Side-chain preferences of a minibinder against a tail fiber protein

The target is a tail fiber protein, or possibly one domain of it. The site is a face of β-strands bearing aromatic, aliphatic and charged side chains, bordered by loops and a short helix. None of the binders described here has been made or assayed, and all structures and outcomes are computed.

The target sequence is MATYYSTEYTNLNNKTRNSPNTGGGVQYQYAQFTGQALSSSDSVSMVTLPQGAKVLPISKIIISDLESSATVNVGFGAHTNASSGAAVAADADAFCSAIAADSARTETFLTEATTHDDGFTFTGTGDITIALGAGTSVSADTFDLHVFYTVGGE

The starting design, a 65-residue minibinder, is SSEYEKRLNKRVDIIIEVLQKYRKQGNLEYDEMAKEVVKLAKKDGLDVEIAREMLRVMLEGIKNQ

Modelled complex:
């Protein structure tokens, strides 16, 4: 099992994030992952969102045609509640569970997580992740993430 | 979800469709894409200026990757 990072994730450590207002206080981040083959159970940290970010269910993932029987999960990584110091466990399929990606797919984040009927809110800085559930990808395959979120108290 | 969220979702869907089309052509140009986004937004009764701004923002995010 290996953890990889999107181009956007890698480039943001020393650069101003592009979090423009898209109307009504909604923020936006984009990331693409490509150039690295993935095996099942490999994961990618795509973007980092701040404490108070509520991920909206209009967010999308676009996946190229992966290898046969490939599935993709979209979720969040482990993080720390910034107010309480409590650990928040990762949930690898919080936003999308087992997307059948043996053909090119565009999927909207689903509210299949029963604990988040209108979206998930980060209680501390954390990552949105993708992972293969089954199958593989090749280096030419692409994963494009379009995240829409609000930040509390805005 | 609210009517605001429904309209936001429709604008996102339109812009994603246009992005995928123009990305396949290798021609992510705001002016041409904005014309198509505006046409589709009008057809759905959506605010075209908000749709233009959303396209501009999303293109800026993609280009700055």
């Amino acid at each position: 099992m290996a953890t990889y990072y999107s181009t956007e994730y890698t480039n943001l450590n020393n650069k101003t994030r592009n979090s423009p207002n898209t109307g009504g206080g909604v923020q936006y981040q984009y990331a693409q992952f490509t150039g690295q083959a993935l095996s099942s159970s490999d994961s990618v940290s795509m973007v980092t969102l701040p404490q108070g970010a509520k991920v909206l269910p209009i967010s999308k993932i676009i996946i190229s045609d992966l290898e046969s029987s490939a599935t993709v999960n979209v979720g969040f990584g482990a993080h720390t509640n910034a107010s309480s110091g409590a650990a928040v466990a990762a949930d690898a399929d919080a936003f999308c569970s087992a997307i059948a990606a043996d053909s090119a797919r565009t999927e909207t984040f689903l509210t299949e997580a029963t604990t988040h009927d209108d979206g998930f809110t980060f209680t501390g800085t954390g990552d949105i992740t993708i992972a293969l559930g089954a199958g593989t990808s090749v280096s030419a395959d692409t994963f494009d993430l379009h995240v829409f979120y609000t930040v509390g108290g805005e | 979800s609210s009517e605001y969220e429904k309209r936001l979702n429709k604008r996102v869907d339109i812009i994603i469709e246009v992005l995928q089309k123009y990305r396949k052509q290798g021609n992510l140009e705001y002016d041409e894409m904005a014309k198509e986004v505006v046409k589709l937004a009008k057809k759905d009764g959506l605010d075209v200026e908000i749709a233009r701004e959303m396209l501009r923002v999303m293109l800026e995010g993609i280009k700055n990757q």

The binder's first helix lays Leu8, Val12 and Ile16 against target Ile58, Lys60, Phe148 and His146, while its Asp13 and Arg23 form salt bridges with target Lys60 and Asp144. Its third helix meets target Thr22, Tyr28, Tyr30 and Phe148. Each candidate makes one substitution in the template, the best design so far, and is compared with it.

The predicted effect of changing asparagine 9 to tyrosine is neutral. Both side chains, on the first helix, rest against target Ile58. The pose shifts, and binder Gln20 and Arg23 add contacts, but these bring no net advantage and the template stays.

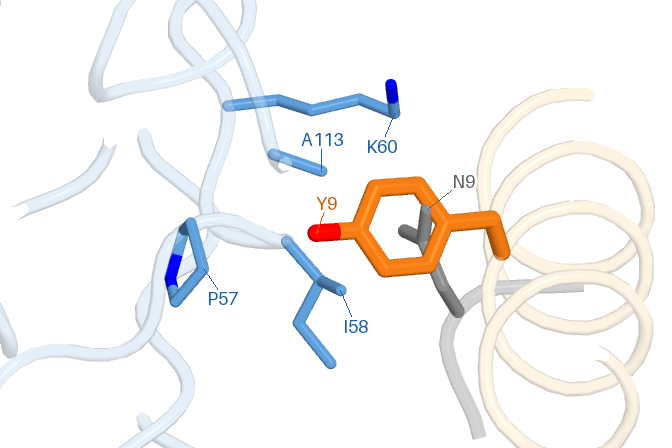
Asparagine 9 to tyrosine near target Ile58 and Lys60, with the old side chain gray, the new one orange and target residues blue. Here and below, any dashes link polar atoms that lie close in one sampled model; the text follows the consensus of the predictions, so the two can differ.

Consider next methionine 58 to isoleucine, which greatly harms predicted binding. From the third helix, methionine lies against target Tyr28 and Phe148, whereas the isoleucine candidate cannot be placed on the target with confidence. A shorter, branched side chain may be unable to follow methionine's flexible path between the rings.

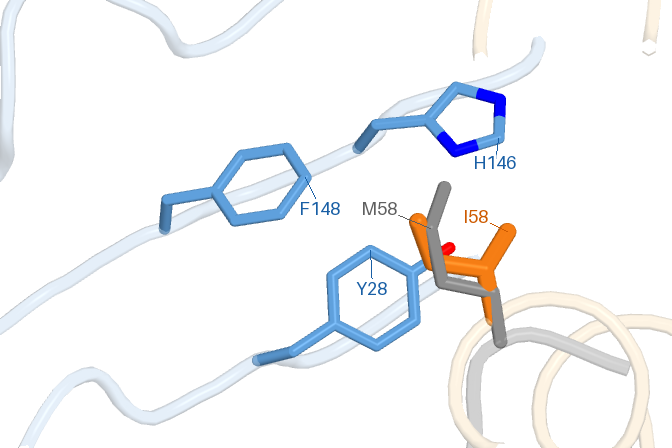
Methionine 58 to isoleucine, with target Tyr28, His146 and Phe148.

For glutamine 65 to arginine, the prediction is essentially unchanged binding. This terminal residue keeps its contact with target Tyr30 and gains a salt bridge to target Glu8 and a hydrogen bond to target Gln32. Such bonds may be worth little at a mobile chain end, where water competes for them.

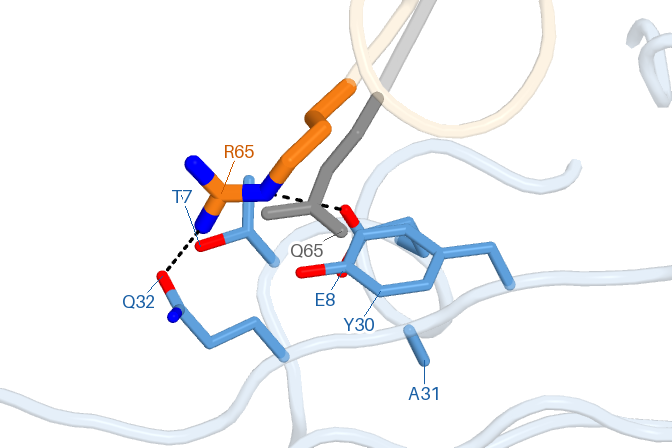
Glutamine 65 to arginine, with target Glu8, Tyr30 and Gln32.

Introducing leucine 19 to isoleucine leaves the modelled grip much as it was. Leucine, on the first helix, only grazes target His146, and isoleucine makes no lasting contact, so little appears to be at stake.

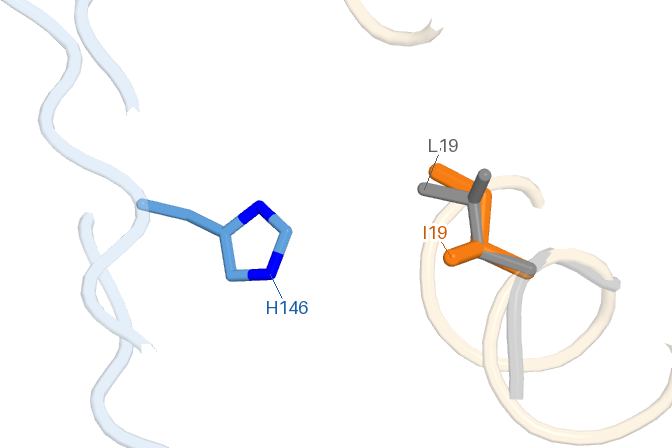
Leucine 19 to isoleucine, with target His146.

The computed verdict on glutamate 60 to proline is weaker binding. Neither residue holds on to the target, but elsewhere binder Gln65 gains a hydrogen bond to target Glu8 and binder Tyr4 loses one to the backbone of target Gly23. Proline lacks the amide hydrogen that a helix needs, so it probably disturbs the third helix and the contacts it carries.

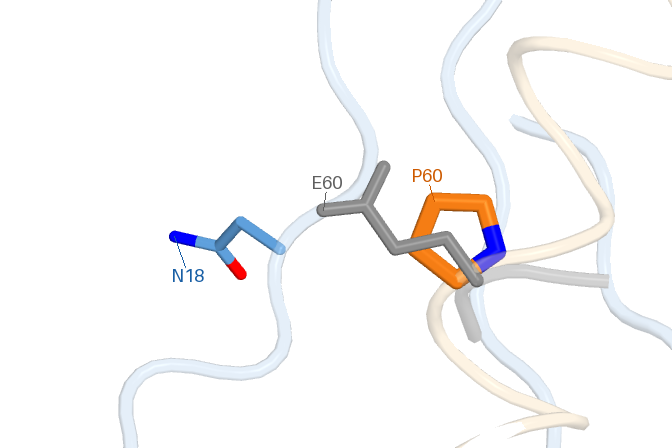
Glutamate 60 to proline, with target Asn18.

With isoleucine 62 changed to threonine, the binder is expected to bind less well. Both residues reach target Tyr30 from the third helix. Threonine is smaller and places a hydroxyl close to the backbone, so it likely offers the ring a poorer nonpolar surface.

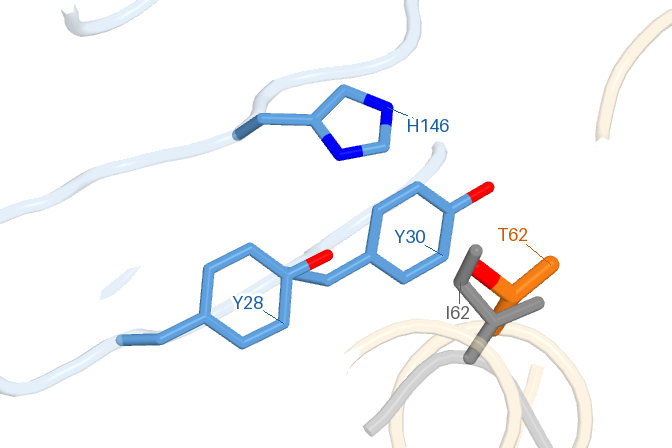
Isoleucine 62 to threonine, with target Tyr28, Tyr30 and His146.

The effect of tyrosine 4 to glutamine is predicted to be neutral. Tyrosine, near the start of the first helix, hydrogen-bonds to the backbone of target Gly23 and Gly24, while glutamine finds no regular partner. These peripheral bonds seem dispensable.

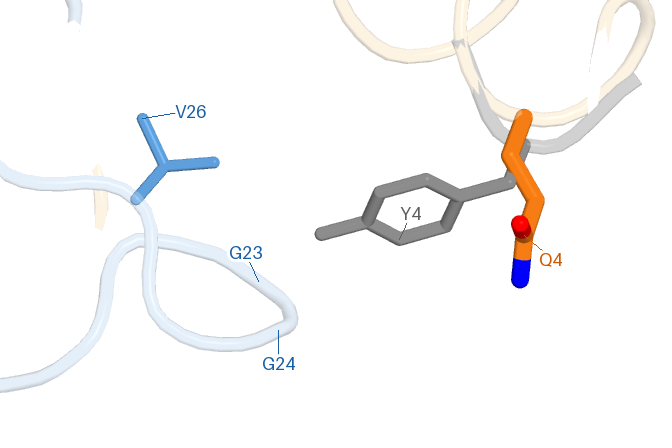
Tyrosine 4 to glutamine, with target Gly23, Gly24 and Val26.

Turning to methionine 58 to histidine, predicted binding falls sharply. Methionine's packing against target Tyr28 and Phe148 again gives way to a complex with no reliable arrangement. A rigid, polar ring and a branched aliphatic group both fare badly, which suggests that this position needs flexibility as well as hydrophobicity.

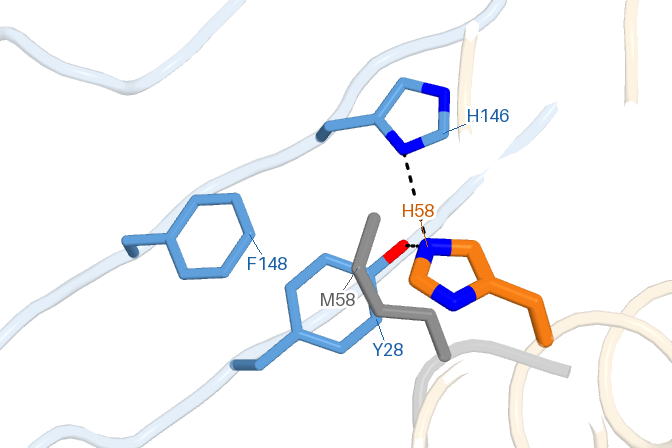
Methionine 58 to histidine, with target Tyr28, His146 and Phe148.

For glycine 61 to lysine, the prediction is enhanced binding. Glycine merely brushes target Tyr30, whereas lysine extends from the third helix to lie against target Tyr28. Its methylene chain plausibly covers aromatic surface that glycine leaves bare, and replacing glycine may also steady the helix. This candidate becomes the template.

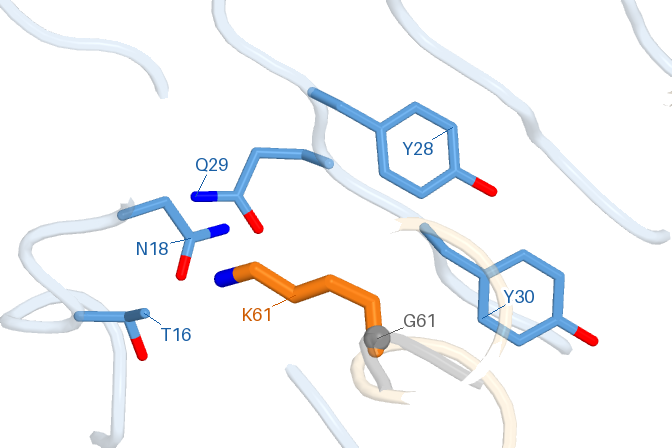
Glycine 61 to lysine, with target Asn18, Tyr28 and Tyr30.

Placing tyrosine 4 to asparagine on the new template leaves its predicted hold about the same. The hydrogen bond to the backbone of target Gly23 disappears and nothing replaces it. As with glutamine, the interface appears to manage without this bond.

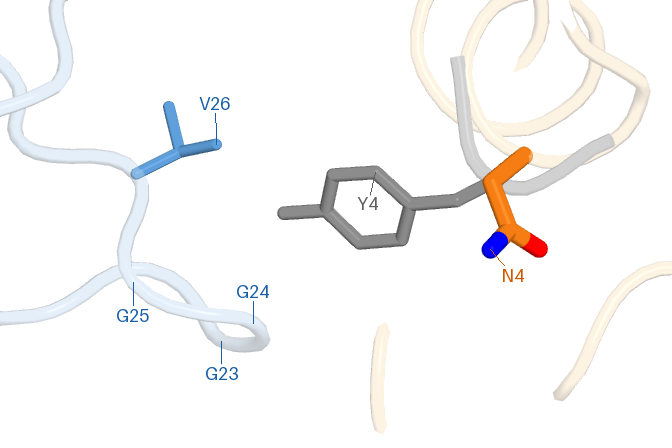
Tyrosine 4 to asparagine, with target Gly23, Gly24 and Val26.

The verdict on glutamate 53 to threonine is that modelled binding holds steady. Neither side chain engages the target consistently from this point on the third helix, which probably explains why removing the charge matters so little.

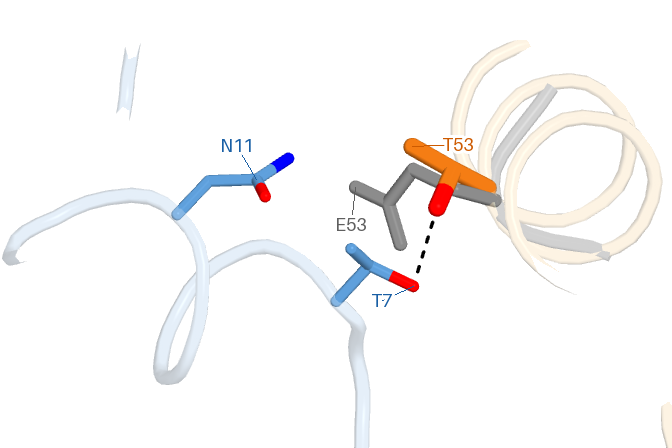
Glutamate 53 to threonine, with target Thr7 and Asn11, and the old binder overlaid on the new pose.

With asparagine 9 changed to serine, the binder is expected to bind better. Serine has only a glancing contact with target Ile58, where asparagine rested against it, while binder Lys61 gains packing and a hydrogen bond with target Ser19. The smaller residue may let the binder settle differently, although bulky tyrosine was tolerated here, so simple crowding is an incomplete explanation. Ser9 joins Lys61 in the template.

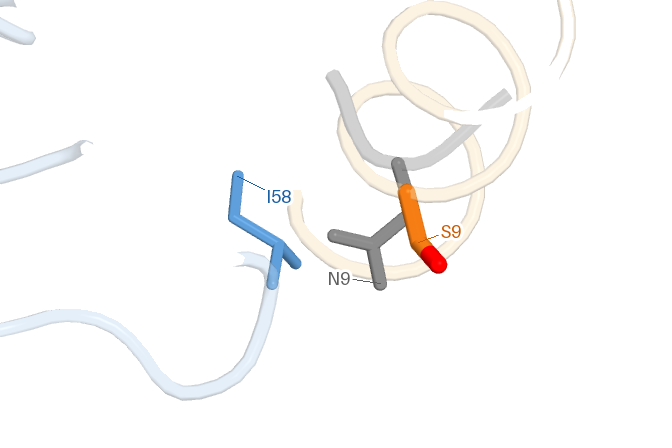
Asparagine 9 to serine, with target Ile58.

The computed effect of isoleucine 62 to valine is neutral. Valine still meets target Tyr30, binder Leu8 gains contact with target Val26, and binder Lys61 lets go of target Ser19. Valine has nearly the shape of threonine, so the earlier loss more likely reflects polarity than size, though the templates differ.

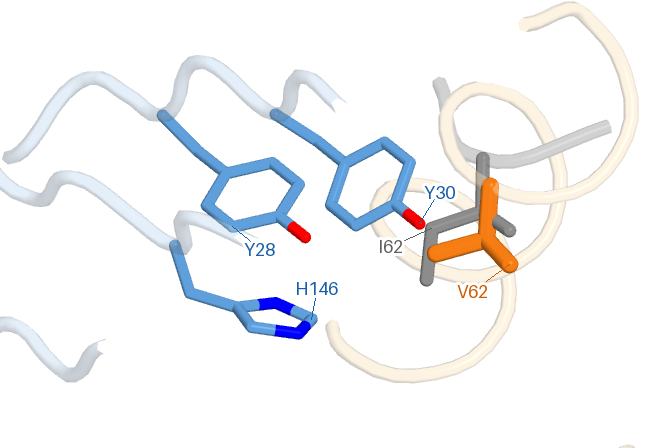
Isoleucine 62 to valine, with target Tyr28, Tyr30 and His146.

Consider also isoleucine 62 to tyrosine, which makes little difference to predicted binding. The ring keeps contact with target Tyr30 and reaches target His146. Meanwhile, binder Gln20 loses its hydrogen bond to target Thr106, and binder Lys61 its contacts with target Ser19. The gains and losses may cancel, and the position evidently has room for a larger nonpolar surface.

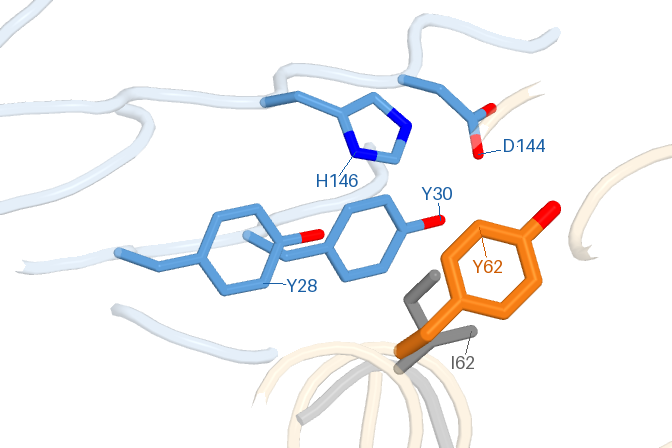
Isoleucine 62 to tyrosine, with target Tyr30, Asp144 and His146.

For leucine 8 to valine, the prediction is much weaker binding. Valine still touches target Ile58, while binder Val57 gains contact with target Pro20 and binder Lys61 stops packing against target Ser19. These small changes do not explain so large a loss. Valine's shorter reach and lower helix propensity are possible causes.

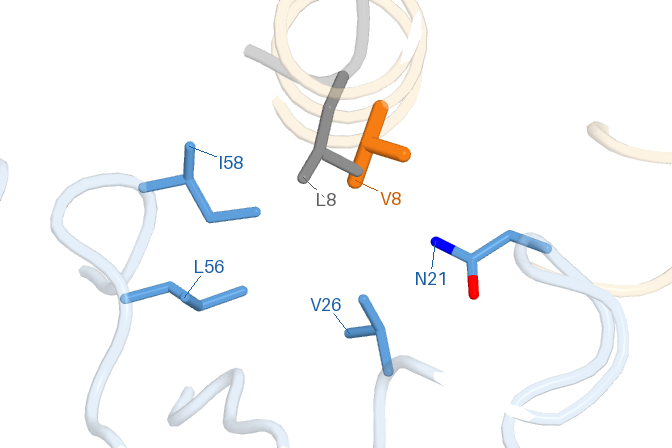
Leucine 8 to valine, with target Val26, Leu56 and Ile58.

Introducing valine 57 to threonine leaves the predicted grip about level. Threonine retains the third helix's contact with target Thr22 and adds a hydrogen bond to the backbone of target Asn21, while binder Lys61 loses its packing against target Ser19. The hydroxyl finds a partner in this loop, which may offset the cost of its polarity.

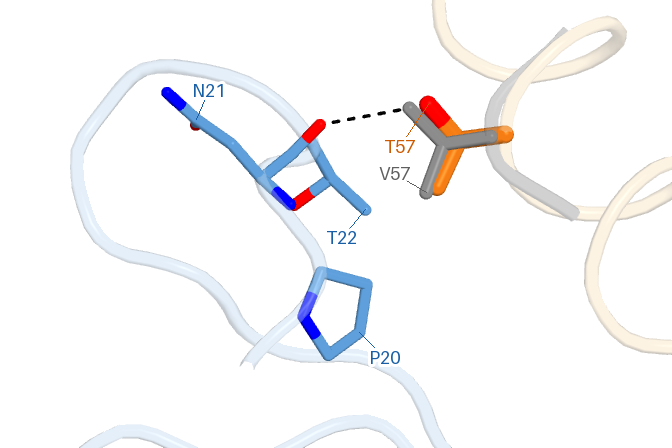
Valine 57 to threonine, with target Pro20, Asn21 and Thr22.

The computed verdict on arginine 7 to glutamate is no real change. Neither residue keeps a contact with the target from the first helix, so the charge reversal is presumably too remote to matter. Binder Lys61 loses its hydrogen bond to target Ser19, again without evident cost.

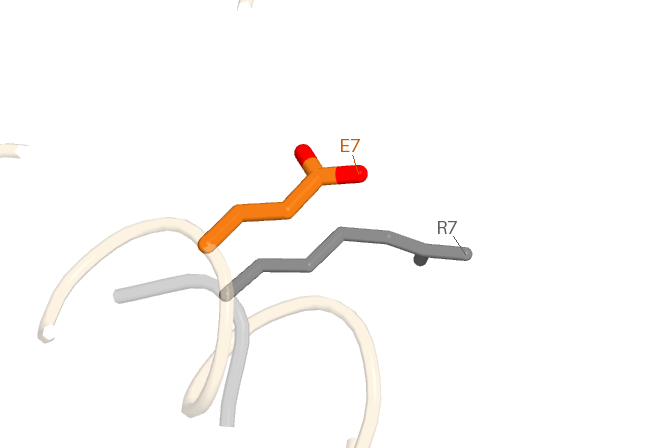
Arginine 7 to glutamate, with no target residue close enough to be drawn.

The best design overall carries glycine 61 to lysine and asparagine 9 to serine. It is predicted to bind far better than the starting design, and its interface is modelled with confidence.

Its sequence is SSEYEKRLSKRVDIIIEVLQKYRKQGNLEYDEMAKEVVKLAKKDGLDVEIAREMLRVMLEKIKNQ

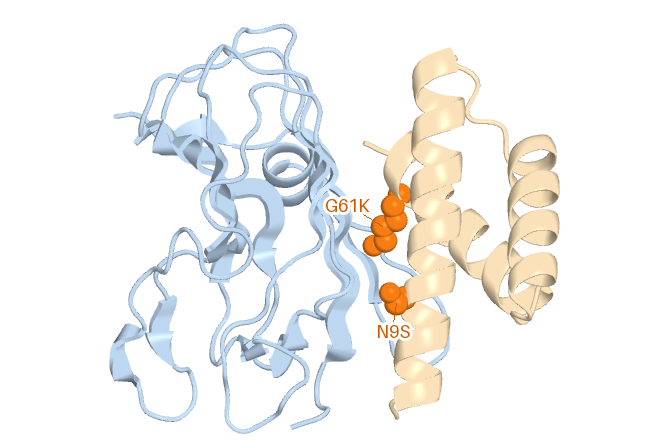
The final complex, with the target pale blue, the binder pale orange and the side chains that differ from the start as orange spheres.

The predictions favor a binder that covers the target's aromatic and aliphatic strand face with well-fitted side chains. The most sensitive binder positions tested are 58, where flexible methionine meets target Tyr28 and Phe148, and 8, where leucine meets target Ile58. Lysine is preferred to glycine at 61, beside target Tyr28, although its contacts with target Ser19 seem expendable. Position 62 accepts aliphatic or aromatic residues against target Tyr30, and position 9 does best with small serine.

Binder Val12 and Ile16 extend the nonpolar surface, while Asp13, Gln20 and Arg23 pair with target Lys60, Thr106 and Asp144. None of these five is varied, so their importance is inferred from the structure alone. Binder positions 4, 7, 19, 53, 57 and 65 tolerate the substitutions tried, and extra polar bonds at the rim bring no predicted gain. The predictions argue against isoleucine or histidine at 58, valine at 8, threonine at 62, and proline at 60 within the third helix.